# Designing a minibinder against a Bacteroidota epimerase/dehydratase

The binder covered a largely hydrophobic surface of strands and loops, flanked by a helix and several basic side chains, on an NAD-dependent epimerase/dehydratase family protein from Bacteroidota. All structures and binding effects here were computed estimates, and only experiments could confirm them.

Target sequence: MKILLTGATGYIGKRLLPVLVSQGHQVVCSVRDKARFDISGFYSAQVSVVEVNFLEEDSLENIPEDIEVAYYLIHSMSTSVSDFESLELISAENFRDCINRTSARQVIYLSGIINEDKLSRHLSSRKAVELTLSEGSYHLTTLRAGIIVGSGSASFEIIRDLVEKLPVMVAPRWLNTRTQPIAISNVVEFLIGVLSNPPTFDKSFDIGGPDILTYRDMLLQFAKIRKLRRAIWVIPVMTPKLSSYWLYFITSTSYRLAVNLVNSMKVEVVCEENDLKDLLQIELLSYKEAVELASERISK

Starting binder: DEEEEEYRRIYSKIRRFMERAIKYVESSGKPLSDNQEEMIRYYEKYKETGDEDDLLMALFFFNRDKDGEEFLRNQ

A model of the two together, with the target as the first chain:
């Protein structure tokens, strides 16, 4: 098939591209800057690159009209900041309108998990993007993932940094927020498995690993795997004293780390049950297995 | 109540941890690092004030100190 891959320079796109090529597909990679993208490891007949900015409509003419499926992975290319909500929606609208002019039958969107409680407060930008994409002439398949575990993923690098840099942590109760971490290899398997798969058309699926873990659990299990002696003491209430400690913690770490940590802790990220893994015959890796694969010895 | 008792138990554990860490550093025979000086300064302030913010600040400087790993391995 001829497949448009957006977000090809991002964490997910880099790992999806080789698998699409190995299955015999022709992949058109849309990137914002050709100089940042290296395709030297691929046959030129299977991989082409187009320079596209989904905020600039003129650049969309670079996308071929004979695309059969498109992956929308733009969310993986930038950190979430509230100022970007309108830009994310404009990008999704331009993408939808562009793909409507192609022969594409399916769009595959990778998003984050959306809790029902977000809708009661305000529509999230991710829900708005999903709704915008669903308005196209193609079938939309949405995969919603929470924390992705793999070497180089933003969430995993934060866990690694915290465990390696902080021998003892005192944390408020929000480290007890539950998550359902998923291995990057399983994310790729889901993205491949839904490709041209009619039972997945016009549906949304939460994807997560087999373990429901708190952030505290993930930190301590990572420490155990790395054979680091670490202690985490969770204070049951947030006090002025604990707030002062966390202020110093945040200001002494990178801004990206602090923002991602706070955002991850705002909402519980546990999958709603569905049959997708059974439909696709995917075996999920445990958190331990995912962390072990992300190690330099195995992930290389 | 139960929440306040758990709070006190955890802060008591932090206090005892800091006492052991300071004793280890002082017995090492090495010159104090800047982080170790701040750790001890905040712990001494905590002993005078009873202010648990000062205890948590002592712990913060423990975490910044590169010798903290050696201490943890010897526990």

Each design altered the parent sequence, meaning the best one so far, and was compared with it. Residues numbered up to 75 belong to the helical binder; all higher numbers belong to the target.

## Tyr11 to Phe, Leu59 to His

Tyr11, in the binder's first helix, rested on target Ile235, and Leu59, in the third, on Val168. Replacing them with Phe and His was predicted to be highly unfavorable for binding. No reliable binding arrangement emerged. A polar histidine may have suited the hydrophobic surface poorly, though either substitution could have been responsible.

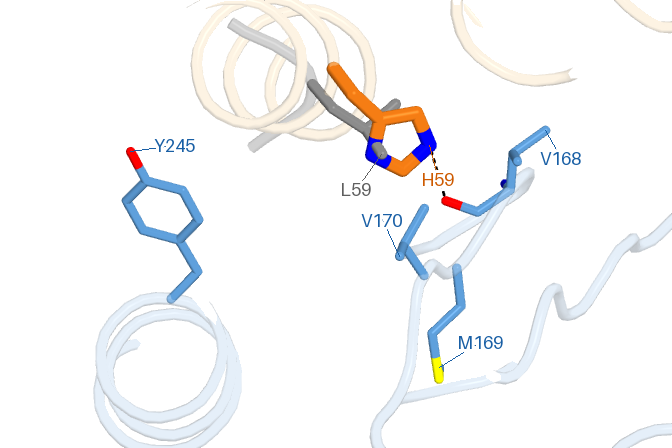
Leu59 to His near target Val168, Val170 and Tyr245, with the old side chain gray, the new one orange and target residues blue. These views use one predicted model apiece and draw its polar contacts as dashes; a bond that most other predictions lack is treated as absent in the text.

## Glu3 to Tyr, Leu72 to Met

Glu3, near the N-terminus, formed a salt bridge with Arg173 and touched Val237. Leu72, in the fourth helix, lay against Pro167 and made a backbone hydrogen bond to Arg229. With Tyr and Met in their places, predicted affinity rose, and this design became the parent sequence.

Tyr3 covered Pro236 and Val237, while Met72 reached Pro167, Val168, Arg229 and Arg230. Broader nonpolar packing at both ends of the binder apparently outweighed the lost polar contacts.

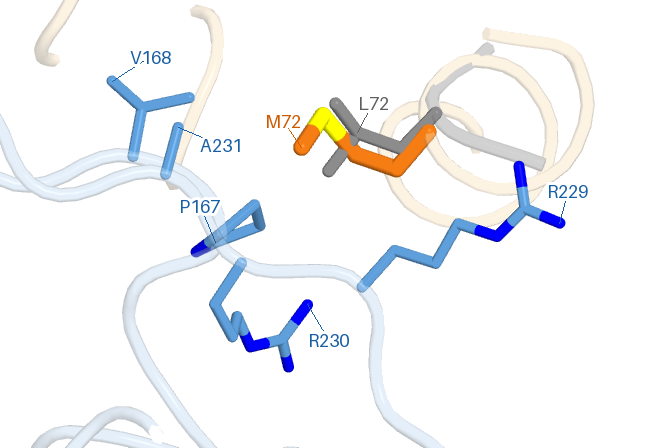
Leu72 to Met beside target Pro167, Val168, Arg229 and Arg230.

## Ile10 to Met, Glu52 to Tyr, Asn63 to Met

Ile10 touched Ile235, and Glu52, in the third helix, paired with Lys241. Further along, Asn63 lay against Leu166 and Pro167 and hydrogen-bonded to Tyr245 and the Val168 backbone. After these substitutions, the modelled binder held the target much more loosely than the parent sequence did.

Met10 added Trp233, but Tyr52 made no lasting contact. Met63 touched Val168 and Phe249 without the hydrogen bonds, perhaps leaving the target's backbone short of a partner.

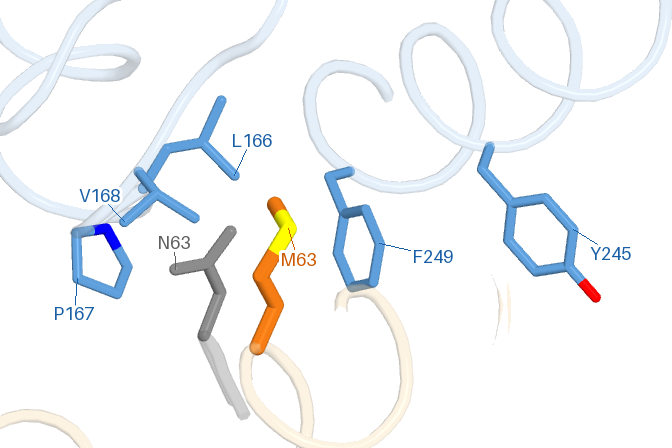
Asn63 to Met among target Leu166, Pro167, Val168, Tyr245 and Phe249.

## Tyr11 to Met, Glu69 to Gln, Arg73 to Tyr

Tyr11 now only grazed the region around Ile235. In the fourth helix, Glu69 formed a salt bridge with Arg230, and Arg73 brushed Arg229. The variant seemed, in the prediction, to bind far less strongly than the parent sequence.

Met11 lost contact, and Gln69 made only a hydrogen bond to Arg230. Tyr73 settled against Arg229 and bonded to the Lys227 backbone, which may have been poor compensation for the lost charge pairing.

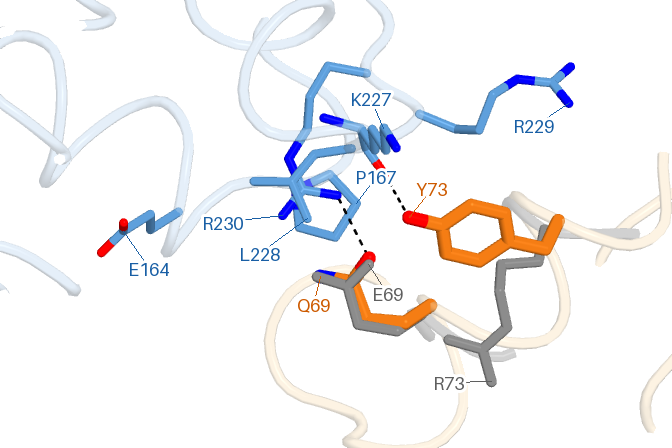
Glu69 to Gln and Arg73 to Tyr near target Lys227, Arg229 and Arg230.

## Glu6 to Tyr, Glu52 to Trp, Met72 to Trp

Glu6 leaned on Pro236, Glu52 paired with Lys241, and Met72 spanned the Pro167 and Arg229 loops. With aromatic residues at all three positions, computed binding was diminished.

Trp72 stayed engaged and hydrogen-bonded to Arg229, but Tyr6 merely brushed Val234 and Trp52 found no stable partner. Ile10 also left Ile235, suggesting that the first helix sat less snugly.

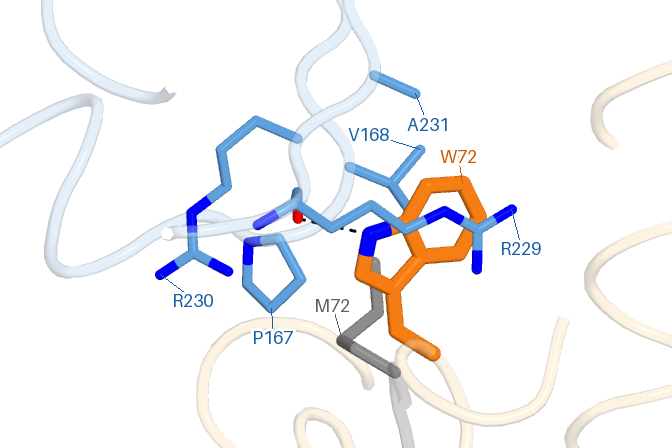
Met72 to Trp beside target Pro167, Val168, Arg229 and Ala231.

## Tyr7 to Met, Glu37 to Arg, Glu52 to Pro

Tyr7 touched Thr239 and Glu52 paired with Lys241, whereas Glu37, in the second helix, had no regular partner. According to the model, these substitutions probably left affinity about the same, so the parent sequence was retained.

Met7 lay against Ile235 and Pro236, while Arg37 and Pro52 made no lasting contact. Either the Glu52 salt bridge mattered little or the methionine's packing offset its loss.

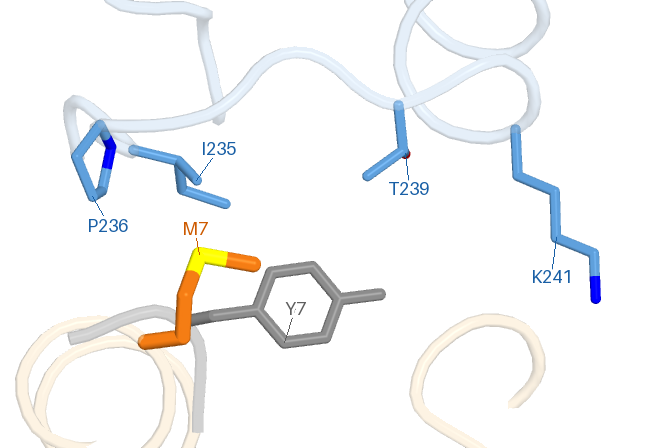
Tyr7 to Met near target Ile235, Pro236 and Thr239.

## Glu6 to Arg, Leu59 to Ala, Phe60 to Leu

Glu6 rested on Pro236 and Leu59 on Val168, while Phe60 met Tyr248, Phe249 and Ser252 on the target's helix. The three substitutions were predicted to be unfavorable for binding.

Arg6 lost contact, Ala59 scarcely reached Val168, and Leu60 touched Tyr245 and Tyr248. Alanine may have been too small for its place, although other binder residues gained contacts nearby.

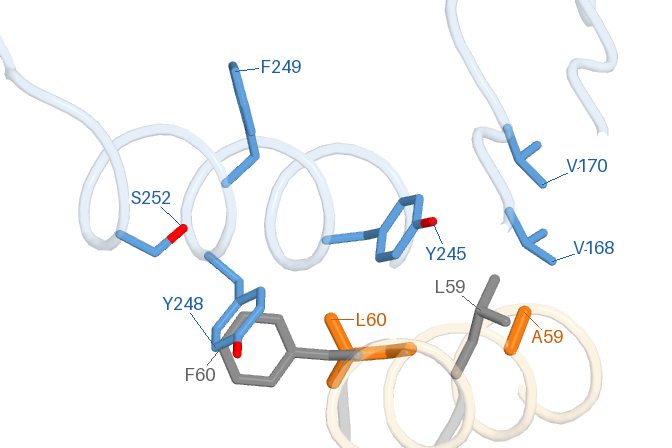
Leu59 to Ala and Phe60 to Leu near target Val168, Tyr245 and Tyr248.

## Tyr7 to Met, Lys13 to Ser, Phe60 to His

Tyr7 touched Thr239, Lys13 skimmed Trp233, and Phe60 lay against Tyr248, Phe249 and Ser252. When they became Met, Ser and His, predicted affinity rose, and all three were carried forward.

Met7 again found Ile235 and Pro236, Ser13 hydrogen-bonded to Trp233, and His60 kept only Tyr248. Ile10 and Leu59 also gained Trp233, and Phe62 gained Val168. Closer packing over these strands plausibly helped, despite Asn63 losing its bond to Tyr245.

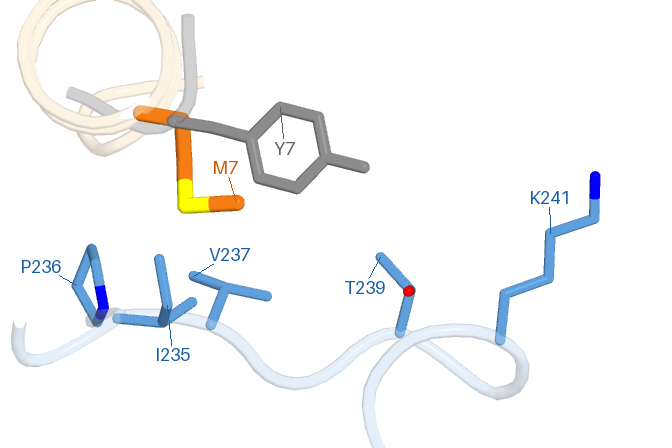
Tyr7 to Met beside target Ile235, Pro236 and Val237.

## Ile14 to Arg, His60 to Phe, Phe62 to Tyr

Ile14, in the first helix, sat on Trp233, while His60 touched Tyr248 and Phe62 touched Val168. Once they were replaced, the binder was expected to hold the target far more loosely than the parent sequence did.

Arg14 kept Trp233 and bonded to the Val234 backbone, Phe60 kept Tyr248, and Tyr62 added Pro167. However, Tyr3 and Glu6 lost their hold around Pro236. Accommodating a long, charged side chain may have shifted the first helix.

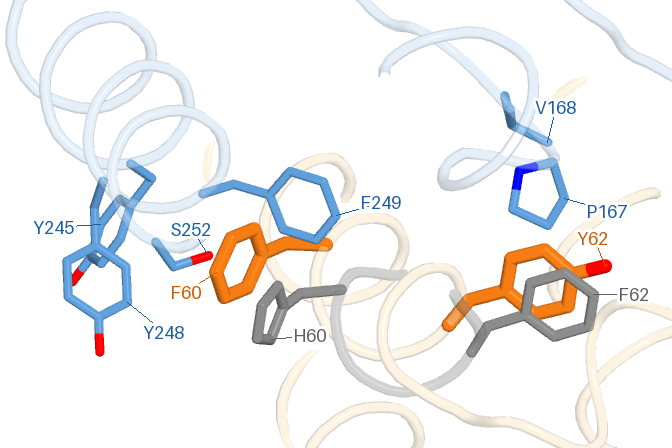
His60 to Phe and Phe62 to Tyr near target Pro167, Val168 and Tyr248.

## Phe17 to Leu, Asp51 to Glu, Phe62 to Trp

Phe17 bridged Val168 and Trp233, Phe62 also touched Val168, and Asp51, in a loop, paired with Lys241. This variant appeared to bind much less strongly in the model than the parent sequence.

It had no dependable docked position, so contacts could not explain the result. Shrinking one side chain and enlarging another around Val168 may have spoiled the fit.

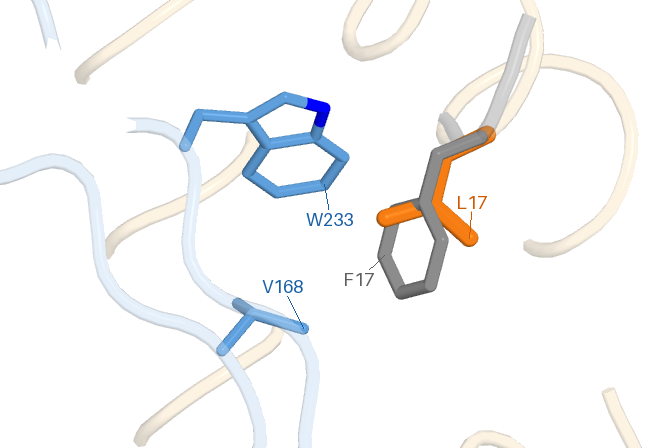
Phe17 to Leu near target Val168 and Trp233, with the variant laid onto the earlier design's pose.

## Leu59 to Pro, Asn63 to Ser, Glu69 to Gln

Leu59 touched Val168 and Trp233, Asn63 bonded to the Val168 backbone, and Glu69 paired with Arg230. With these substitutions, predicted binding was sharply diminished.

Ser63 preserved the hydrogen bond, but Pro59 kept only Trp233, and Gln69 touched Pro167 instead of Arg230. Proline lacks the amide hydrogen that a helix needs, so distortion of the third helix may have compounded the lost salt bridge.

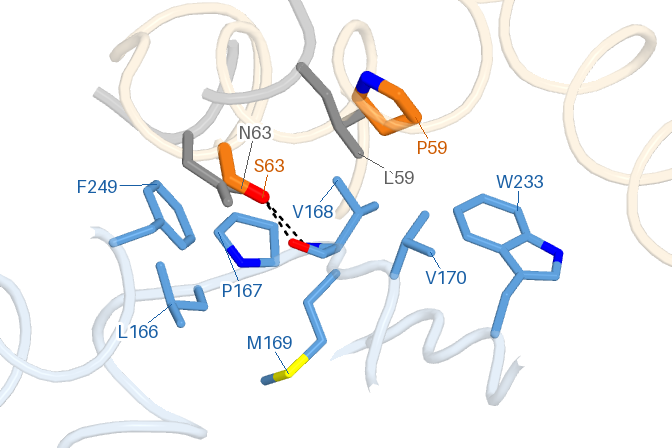
Asn63 to Ser and Leu59 to Pro near target Pro167, Val168 and Trp233.

## Glu6 to Leu, Ile14 to Gln

Glu6 lay on Pro236 and Ile14 on Trp233. By the model's estimate, changing them to Leu and Gln probably lowered affinity greatly.

Both new residues kept those partners, yet Leu59 and Met72 lost Val168. As with arginine earlier, a polar side chain at position 14 may have unsettled the hydrophobic center, though Leu6 could also have contributed.

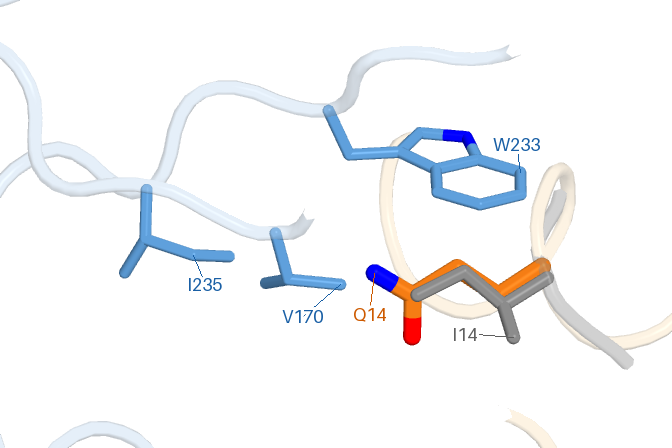
Ile14 to Gln near target Val170, Trp233 and Ile235.

## Ser27 to Ala, Leu59 to Val, Gly68 to Ala

Ser27, in the first helix, and Gly68, in the fourth, had no consistent target contact, while Leu59 touched Val168 and Trp233. Together the substitutions were predicted to favor binding, and the design became the parent sequence.

Ala27 stayed clear, Ala68 grazed Pro167, and Val59 lightly touched Val168, Val170 and Tyr245. Tyr11 regained its packing on Ile235. These modest contacts explained little; alanine's preference for helices may have steadied the binder.

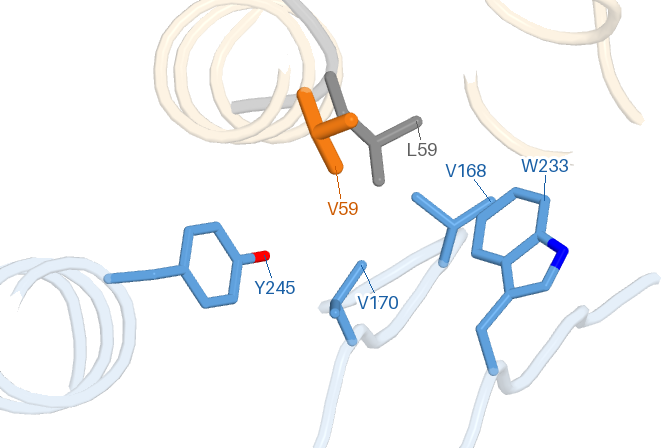
Leu59 to Val among target Val168, Val170, Trp233 and Tyr245.

## Tyr11 to Phe, Phe17 to His, Ser33 to Thr

Tyr11 rested on Ile235, Phe17 spanned Val168 and Trp233, and Ser33, in a loop, had no regular partner. With Phe, His and Thr installed, computed affinity fell.

Phe11 hardly reached Ile235, and Thr33 remained uninvolved. His17 kept both partners, but its more polar ring probably suited them less well.

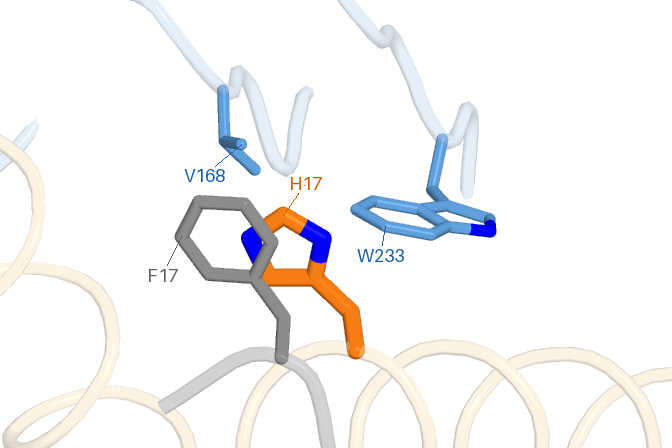
Phe17 to His beside target Val168 and Trp233.

## What this target wants from a binder

The best design combined Tyr3, Met7, Ser13, Ala27, Val59, His60, Ala68 and Met72. It had a confidently modelled interface and was predicted to bind far better than the starting binder.

Final binder: DEYEEEMRRIYSSIRRFMERAIKYVEASGKPLSDNQEEMIRYYEKYKETGDEDDLLMAVHFFNRDKDAEEFMRNQ

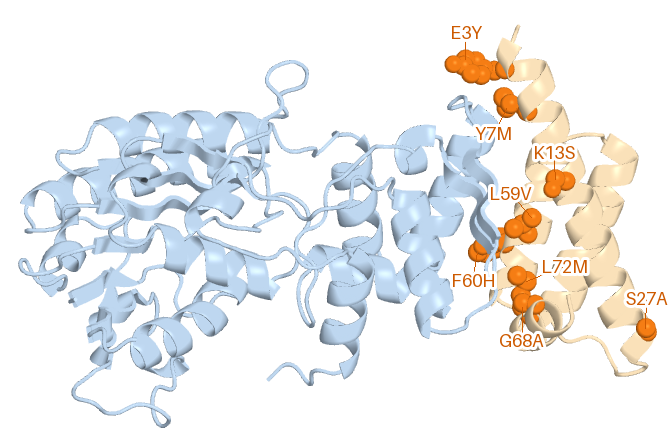
The final complex, with the target pale blue, the binder pale orange and side chains that differ from the start as orange spheres.

The predictions favored hydrophobic coverage of target Val168, Val170, Trp233 and Ile235, supplied by binder Ile10, Tyr11, Ile14, Phe17, Leu56 and Phe62, with a medium-sized nonpolar residue at position 59. Tyr3 and Met7 extended that coverage to Pro236 and Val237, and flexible Met72 to the Pro167 and Arg229 loops. The favored polar contacts were Ser13 with Trp233, Asn63 with the Val168 backbone, and acidic Glu69 with Arg230.

The predictions argued against polar residues at positions 14 and 17, against His, Ala or Pro at 59, and against replacing Glu6, Tyr11, Asn63 or Glu69 with the alternatives tried. Because substitutions always came in groups, these preferences remained inferences about any single position.